Tuning a nanobody against a Ruminococcus DUF370 protein

The surface this nanobody covers is a largely hydrophobic patch of beta strands, flanked by helices, on a DUF370 domain-containing protein from an unclassified Ruminococcus. Nothing here is measured in a lab: the structures are predicted, and each effect is judged by how a model scores the interface.

Target sequence: MYLHIGSDHIVMTKDIVGIFNIERTSVSEDTKNYLRSAAARGHEVSCTDDIPRSFIVTFDKINLDEKVHISRISPSTIEKRINNR

Starting nanobody: QVQLVESGGGLVQPGGSLRLSCAASGSIYGLYNMGWYRQAPGKQRELVAHILRGGLTGYADSVKGRFTISRDNAKNTVYLQMNSLKPEDTAVYYCNELSAGRLGNFILIRGGLESWGQGTQVTVSS

A model of the two together, with the target as the first chain:
Amino acid sequence: MYLHIGSDHIVMTKDIVGIFNIERTSVSEDTKNYLRSAAARGHEVSCTDDIPRSFIVTFDKINLDEKVHISRISPSTIEKRINNR
Amino acid sequence: QVQLVESGGGLVQPGGSLRLSCAASGSIYGLYNMGWYRQAPGKQRELVAHILRGGLTGYADSVKGRFTISRDNAKNTVYLQMNSLKPEDTAVYYCNELSAGRLGNFILIRGGLESWGQGTQVTVSS
């Protein structure tokens, strides 16, 4: 089952670990370092050129591959899409 | 199948420090996303800090800036460094895989082990 997260990017719902809200105030230094590390390793996927509202962490248990997807879609919208019937 | 052993608790004065350890045995898959929880007498268990396998961390507002969570994936061990301890930090501390839910800016979609370890007591006496 696939989930659209913007700009033709999709992820498998089973791989979603969590959704991080970056709409709120400043992002912590630990979170910034995590994002920098993911980008440096080639594990960051930008799903938007707009101001980002969320990032989605995915983990492929087969390949042990963790990725960060930067999205303009709000965390609440993504959560609804995961749970939408 | 996964057993979790918490250690490192004790009695400290306000302002003191403790470092908790959470060792997991069994399946390595049980350490993907881990959290430290605490339960004070008569209260419900609450999540105070989390760490993803890749190192992304988060904290409850009540401990932010004082507690630091870290992990050693090779040893299947998660740590909680607790500084500037206050009497309100008195509780039994547990580690477990994160359950679906919210902590601050984070919405965890999947996870959760139903079994809990014995915990480790932290007492901050004035």

Numbering is sequential along each chain, not by an antibody scheme. The binder's CDR3 runs alongside a target strand, with Asn105, Ile107 and Ile109 making backbone hydrogen bonds to the target's Asn21, Ile19 and Val17. CDR1 and CDR2 cover neighboring hydrophobic side chains. Each variant is built on and compared with the reference, the best design so far.

Changing leucine 52 to glutamine in CDR2 and phenylalanine 106 to valine in CDR3 is predicted to impair binding. In the reference, Leu52 rests on the target's Val17 and Val57, and Phe106 covers its Gly18, Ile19 and Phe20. The variant has no reliable pose. Either a more polar or a smaller side chain could weaken this packing.

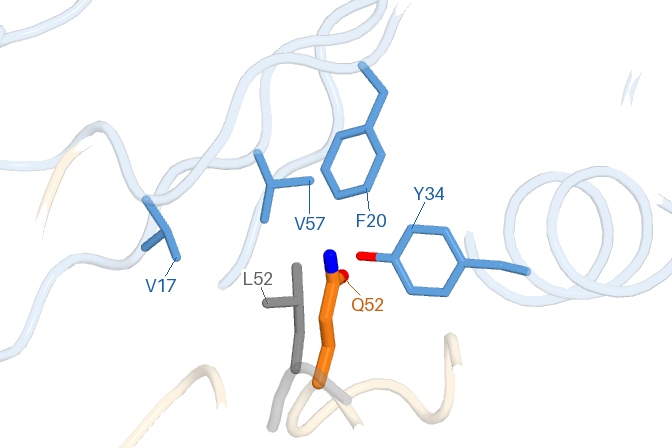
Leucine 52 to glutamine near the target's Val17, Phe20 and Val57, with the old side chain gray, the new one orange and target residues blue. These views use one predicted model apiece and draw its polar contacts as dashes; the text follows the consensus of the predictions, so the two can differ.

A variant with glycine 54 to serine and isoleucine 109 to proline scores below the reference. The backbone of Gly54 had hydrogen bonded to the target's Glu66, while Ile109 lay against its Ile16, Ile19 and Ile82. The model cannot place the variant confidently. Proline lacks an amide hydrogen and may disrupt the pairing with the target's Val17, though serine could also contribute.

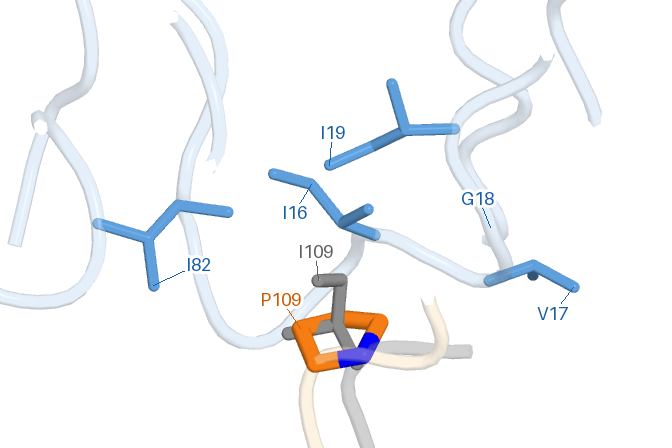
Isoleucine 109 to proline beside the target's Ile16, Val17, Ile19 and Ile82.

Serine 99 to glycine with leucine 103 to phenylalanine is expected to help, and this variant becomes the reference. Neither CDR3 position holds a steady target contact before or after. Elsewhere, the binder's Tyr29, Tyr32 and Leu56 gain contacts with the target's Lys61, Val17 and Asp30, respectively, while Leu52 loses its packing and Gly54 its hydrogen bond. The loop may settle differently, but the contacts do not establish why.

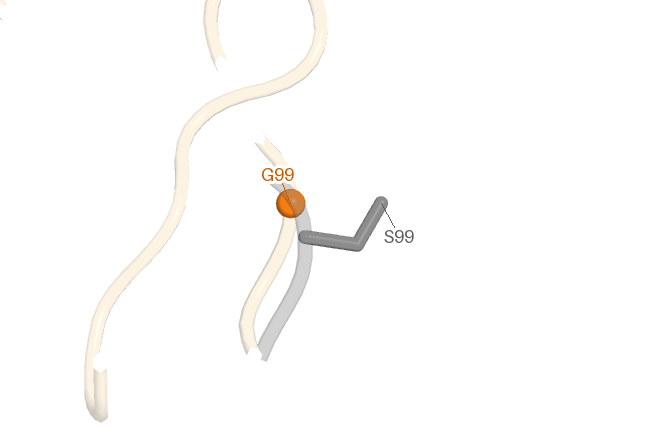
Serine 99 to glycine, with no target residue close enough to draw.

Phenylalanine 106 to threonine scores far below the reference. The ring had spanned the target's Gly18, Ile19, Phe20 and Val57, and without it no dependable pose emerges. Glycine leaves room on a strand's face for a bulky partner, and a small, polar threonine probably cannot fill it.

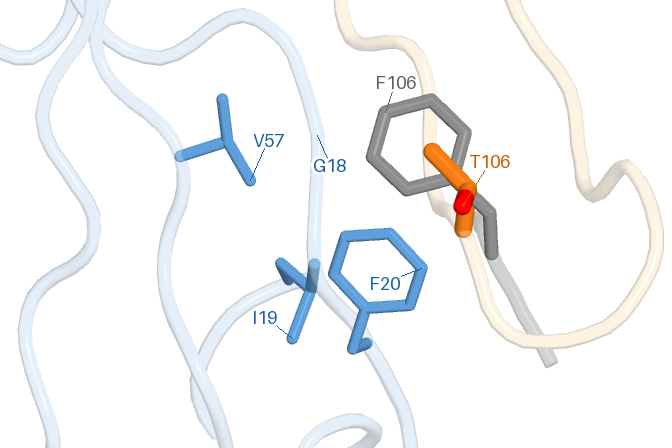
Phenylalanine 106 to threonine, laid onto the earlier pose near the target's Gly18, Ile19, Phe20 and Val57.

Together, isoleucine 107 to phenylalanine and leucine 108 to glycine are expected to hurt badly. The binder's Ile107 had paired with the backbone of the target's Ile19, and Leu108 had leaned on its Val17. The new pose is uncertain. Trading a strand-favoring isoleucine for a ring, or a packing side chain for flexible glycine, could unsettle this stretch.

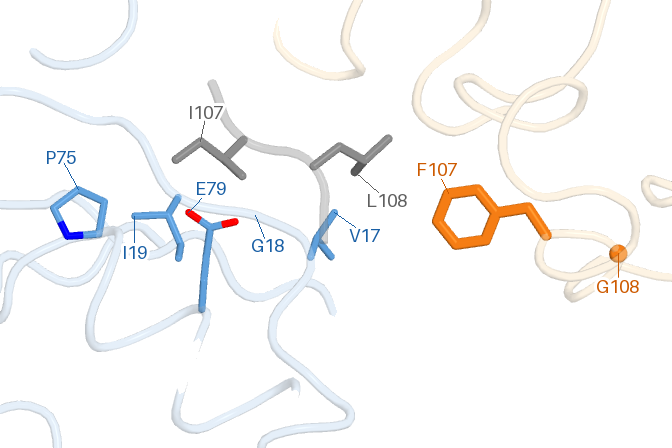
Isoleucine 107 to phenylalanine and leucine 108 to glycine, laid onto the earlier pose by the target's Val17, Ile19 and Glu79.

With tyrosine 32 to tryptophan in CDR1 and leucine 108 to tyrosine, the design scores below the reference. Tyr32 had touched the target's Val17 and Phe59 and hydrogen bonded to its Glu66, with Leu108 also meeting Val17. No trustworthy pose results. Two larger side chains may crowd the same valine, though their effects cannot be separated.

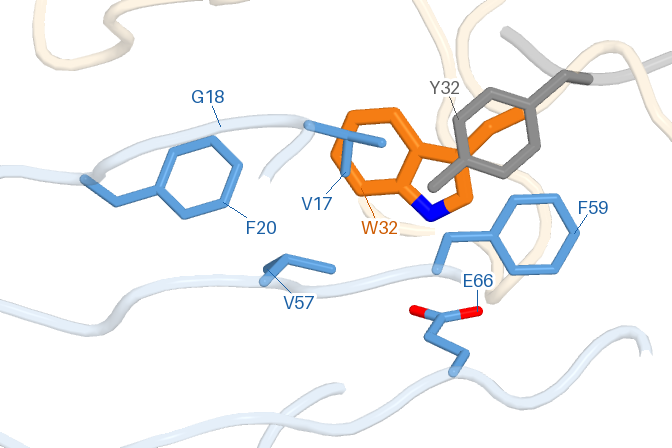
Tyrosine 32 to tryptophan near the target's Val17, Phe59 and Glu66.

Combining isoleucine 109 to threonine with arginine 110 to serine is predicted to impair binding severely. Ile109 had packed against the target's Gly18, Ile19 and Ile82, and Arg110 had hydrogen bonded to the backbone of its Thr13 and Ile16. The model finds no convincing placement. Threonine offers less hydrophobic surface and serine lacks arginine's reach, so both are plausible causes.

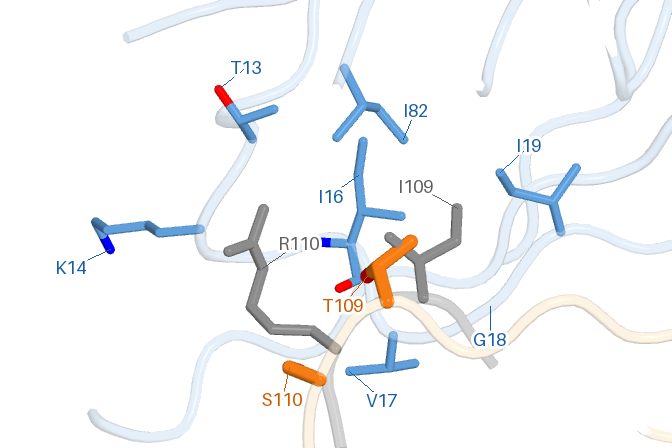
Isoleucine 109 to threonine and arginine 110 to serine near the target's Thr13, Ile16, Ile19 and Ile82.

Tyrosine 29 to phenylalanine plus arginine 110 to isoleucine scores far below the reference. The binder's Tyr29 had rested on the target's Lys61, and the variant's pose is unresolved. Phenylalanine keeps the ring, whereas isoleucine has no side-chain donors for the target backbone that Arg110 reached. Two costly variants now implicate the arginine, although neither isolates it.

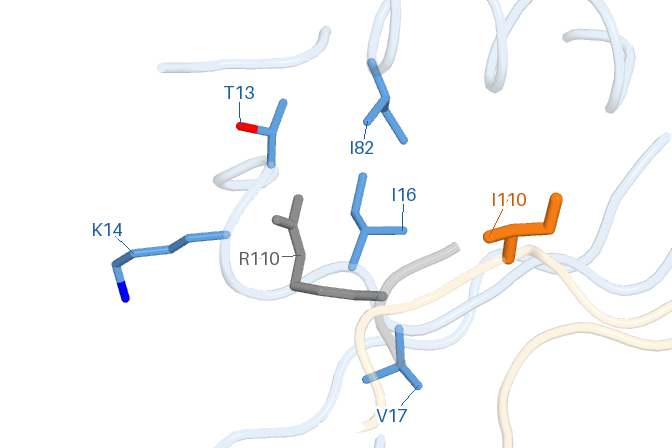
Arginine 110 to isoleucine, laid onto the earlier pose near the target's Thr13, Lys14 and Ile16.

Glycine 58 to glutamate in CDR2 with alanine 100 to proline in CDR3 scores above the reference and replaces it. Neither position touches the target consistently, before or after. The binder's Ile109 gains packing on the target's Ile16 and Val17, while Leu56, Asn105 and Phe106 lose contacts with the target's Asp30, Ser28 and Val57, respectively. Both changes restrict backbone freedom and might steady the loops, but neither can be credited alone.

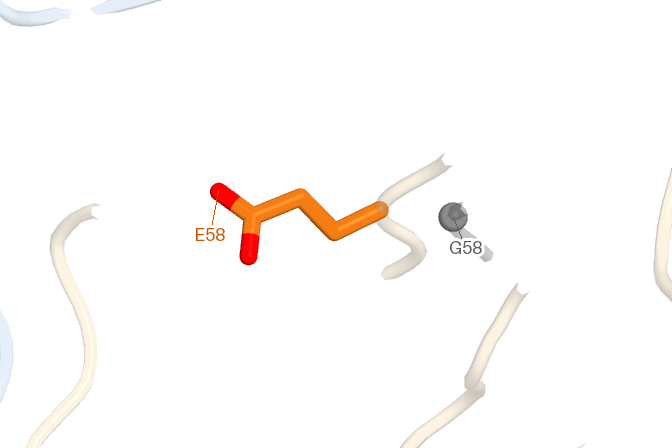
Glycine 58 to glutamate, with no target residue within drawing range.

In CDR2, arginine 53 to proline with tyrosine 59 to lysine is expected to hurt. Arg53 had lain against the target's Phe59, whereas proline only grazes its Glu66. The binder's new Lys59 turns a faint contact with the target's Asp30 into a salt bridge, and Tyr32 reaches the target's Lys61. These gains apparently do not make up for what is lost.

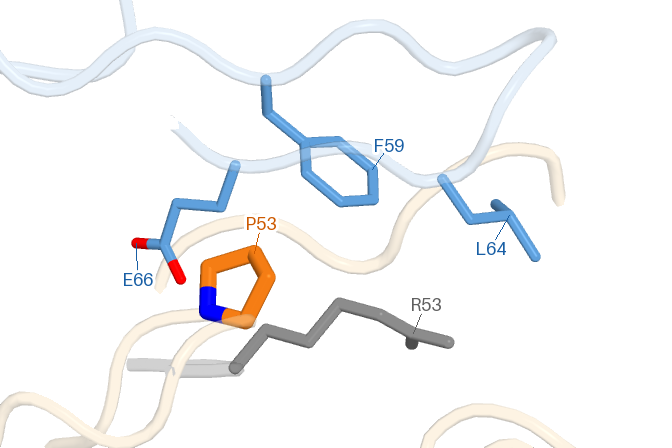
Arginine 53 to proline near the target's Phe59, Leu64 and Glu66.

Changing leucine 52 to histidine and asparagine 105 to threonine puts the score far below the reference. Leu52 had only brushed the target's Tyr34, while histidine packs against its Phe20. Thr105 keeps the backbone bond to the target's Asn21, and the binder's Arg53 even gains a salt bridge to the target's Glu66. The contacts do not explain the drop.

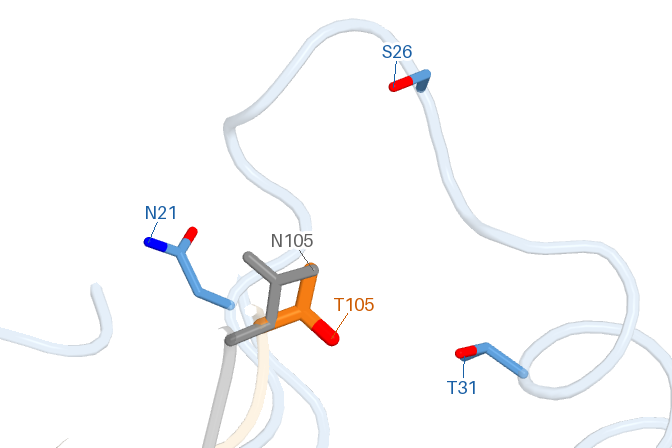
Asparagine 105 to threonine near the target's Asn21, Ser26 and Thr31.

Arginine 53 to aspartate is expected to hurt greatly. Packing on the target's Phe59 disappears, aspartate finds no steady partner, and the pose shifts. The binder's Tyr32 leaves the target's Val17, while Ile109 picks up its Gly18. Like proline, aspartate is probably too short to replace arginine, and its charge may also be unwelcome near the target's Glu66.

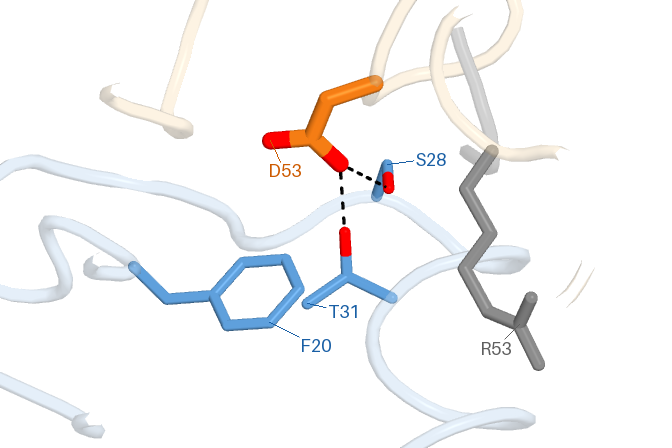
Arginine 53 to aspartate, with the old binder laid onto the new pose and the target's Phe20, Ser28 and Thr31 drawn.

A variant with glycine 55 to lysine and phenylalanine 106 to arginine scores far below the reference. Gly55 had skimmed the target's Tyr34, and lysine makes no lasting contact. Arg106 still lies on the target's Phe20, as the ring did, and the binder's Asn105 adds packing on the target's Asn21. A charge may suit this hydrophobic spot poorly, or losing glycine may strain CDR2.

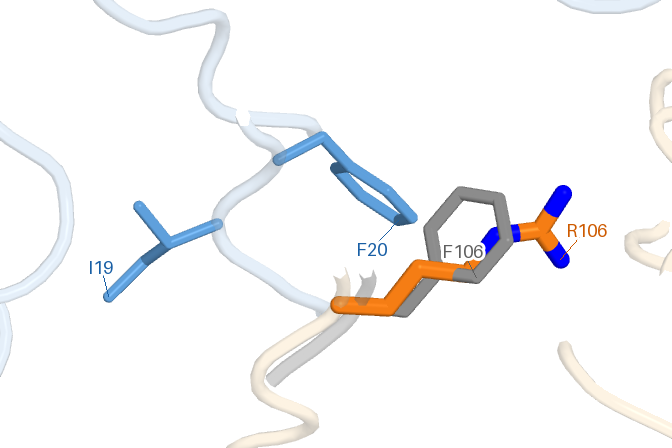
Phenylalanine 106 to arginine beside the target's Ile19 and Phe20.

Leucine 56 to arginine is predicted to impair binding sharply. This CDR2 leucine had nestled among the target's Phe20, Thr31, Tyr34 and Phe55, and the variant cannot be placed reliably. That mostly aromatic pocket probably suits a compact hydrophobic group much better than a long, charged one.

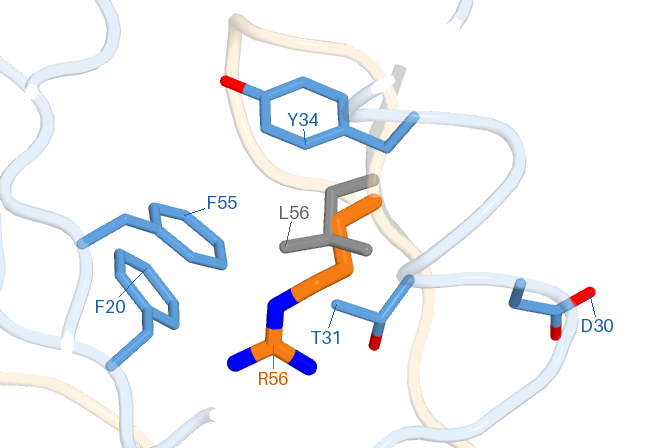
Leucine 56 to arginine, laid onto the earlier pose among the target's Phe20, Thr31, Tyr34 and Phe55.

On its own, arginine 53 to proline scores below the reference. Again, packing on the target's Phe59 gives way to a glancing touch of its Glu66. This change is therefore enough to account for the earlier decline when it came with tyrosine 59 to lysine.

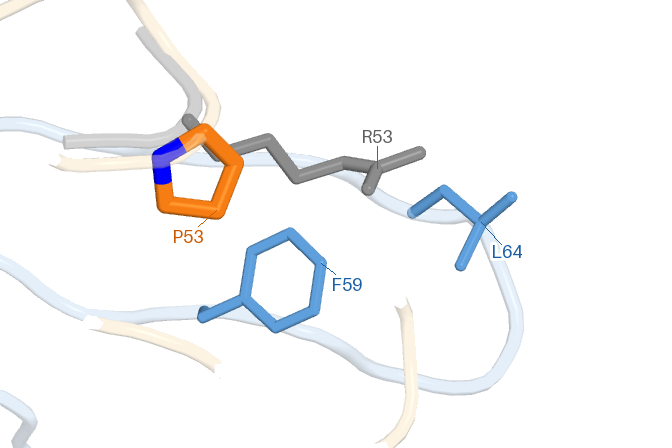
Arginine 53 to proline near the target's Phe59 and Leu64.

Isoleucine 109 to lysine is expected to hurt. Lysine keeps the backbone bond to the target's Val17 and still touches its Ile16 and Ile82, but no longer packs on Val17 or Ile19. Its slender chain seems to fill this hydrophobic site less well than branched isoleucine.

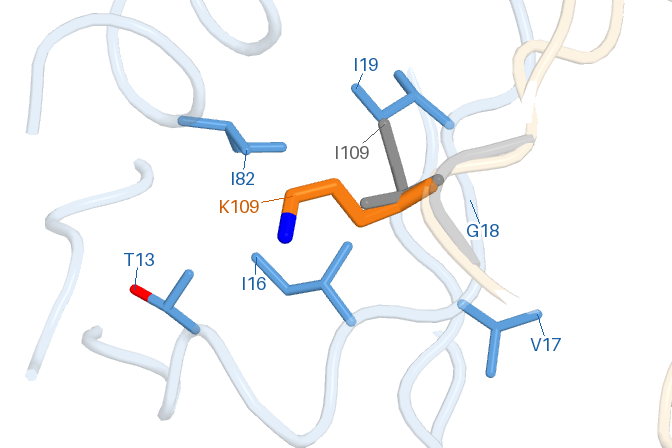
Isoleucine 109 to lysine among the target's Ile16, Val17, Ile19 and Ile82.

Leucine 98 to proline is predicted to improve binding and is kept. Neither residue makes steady contact with the target, but the binder's Phe106 regains the target's Val57. Proline near the base of CDR3 may help hold the loop in a suitable shape.

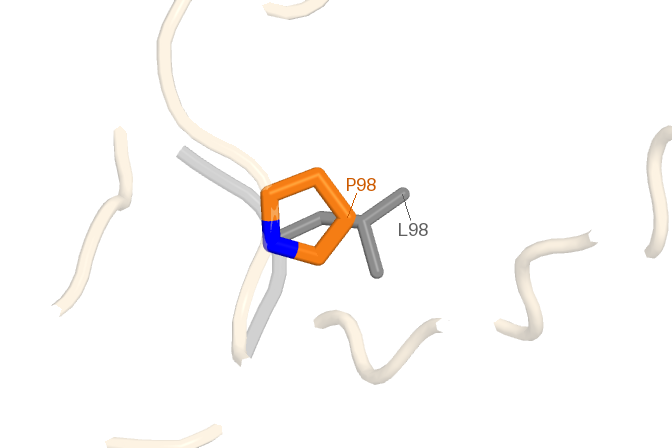
Leucine 98 to proline, with no target residue near enough to show.

This variant is the best overall, carrying Glu58, Pro98, Gly99, Pro100 and Phe103. It scores far above the starting nanobody, although its predicted interface is only moderately confident.

Final nanobody: QVQLVESGGGLVQPGGSLRLSCAASGSIYGLYNMGWYRQAPGKQRELVAHILRGGLTEYADSVKGRFTISRDNAKNTVYLQMNSLKPEDTAVYYCNEPGPGRFGNFILIRGGLESWGQGTQVTVSS

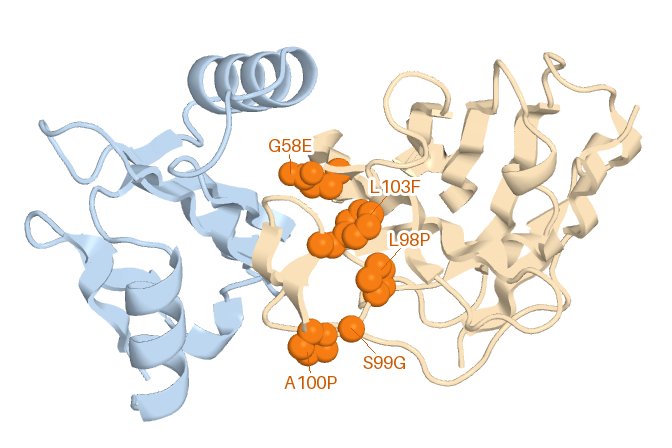
The final complex, with the target pale blue, the binder pale orange and side chains that differ from the start as orange spheres.

For this target, the predictions favor a CDR3 that pairs its backbone with the target's Val17, Ile19 and Asn21. The binder does best with an aromatic ring at 106 over the target's Gly18 and Phe20, a branched hydrophobic side chain at 109 among the target's isoleucines, and leucine at 56 in the aromatic pocket. Arginine is favored at 53, against the target's Phe59. Evidence from paired changes also supports keeping the binder's Tyr32, Leu52, Ile107 and Leu108 for packing, and Arg110 for hydrogen bonds to the target's backbone.

The predictions argue against charged or small polar side chains at the binder's hydrophobic anchors, proline within the paired strand, and proline or aspartate at 53. A new salt bridge does not guarantee a better score. Every predicted gain comes from positions without steady target contact, mostly in CDR3, so the favored approach is to preserve the contacting residues and vary the loop residues that support them.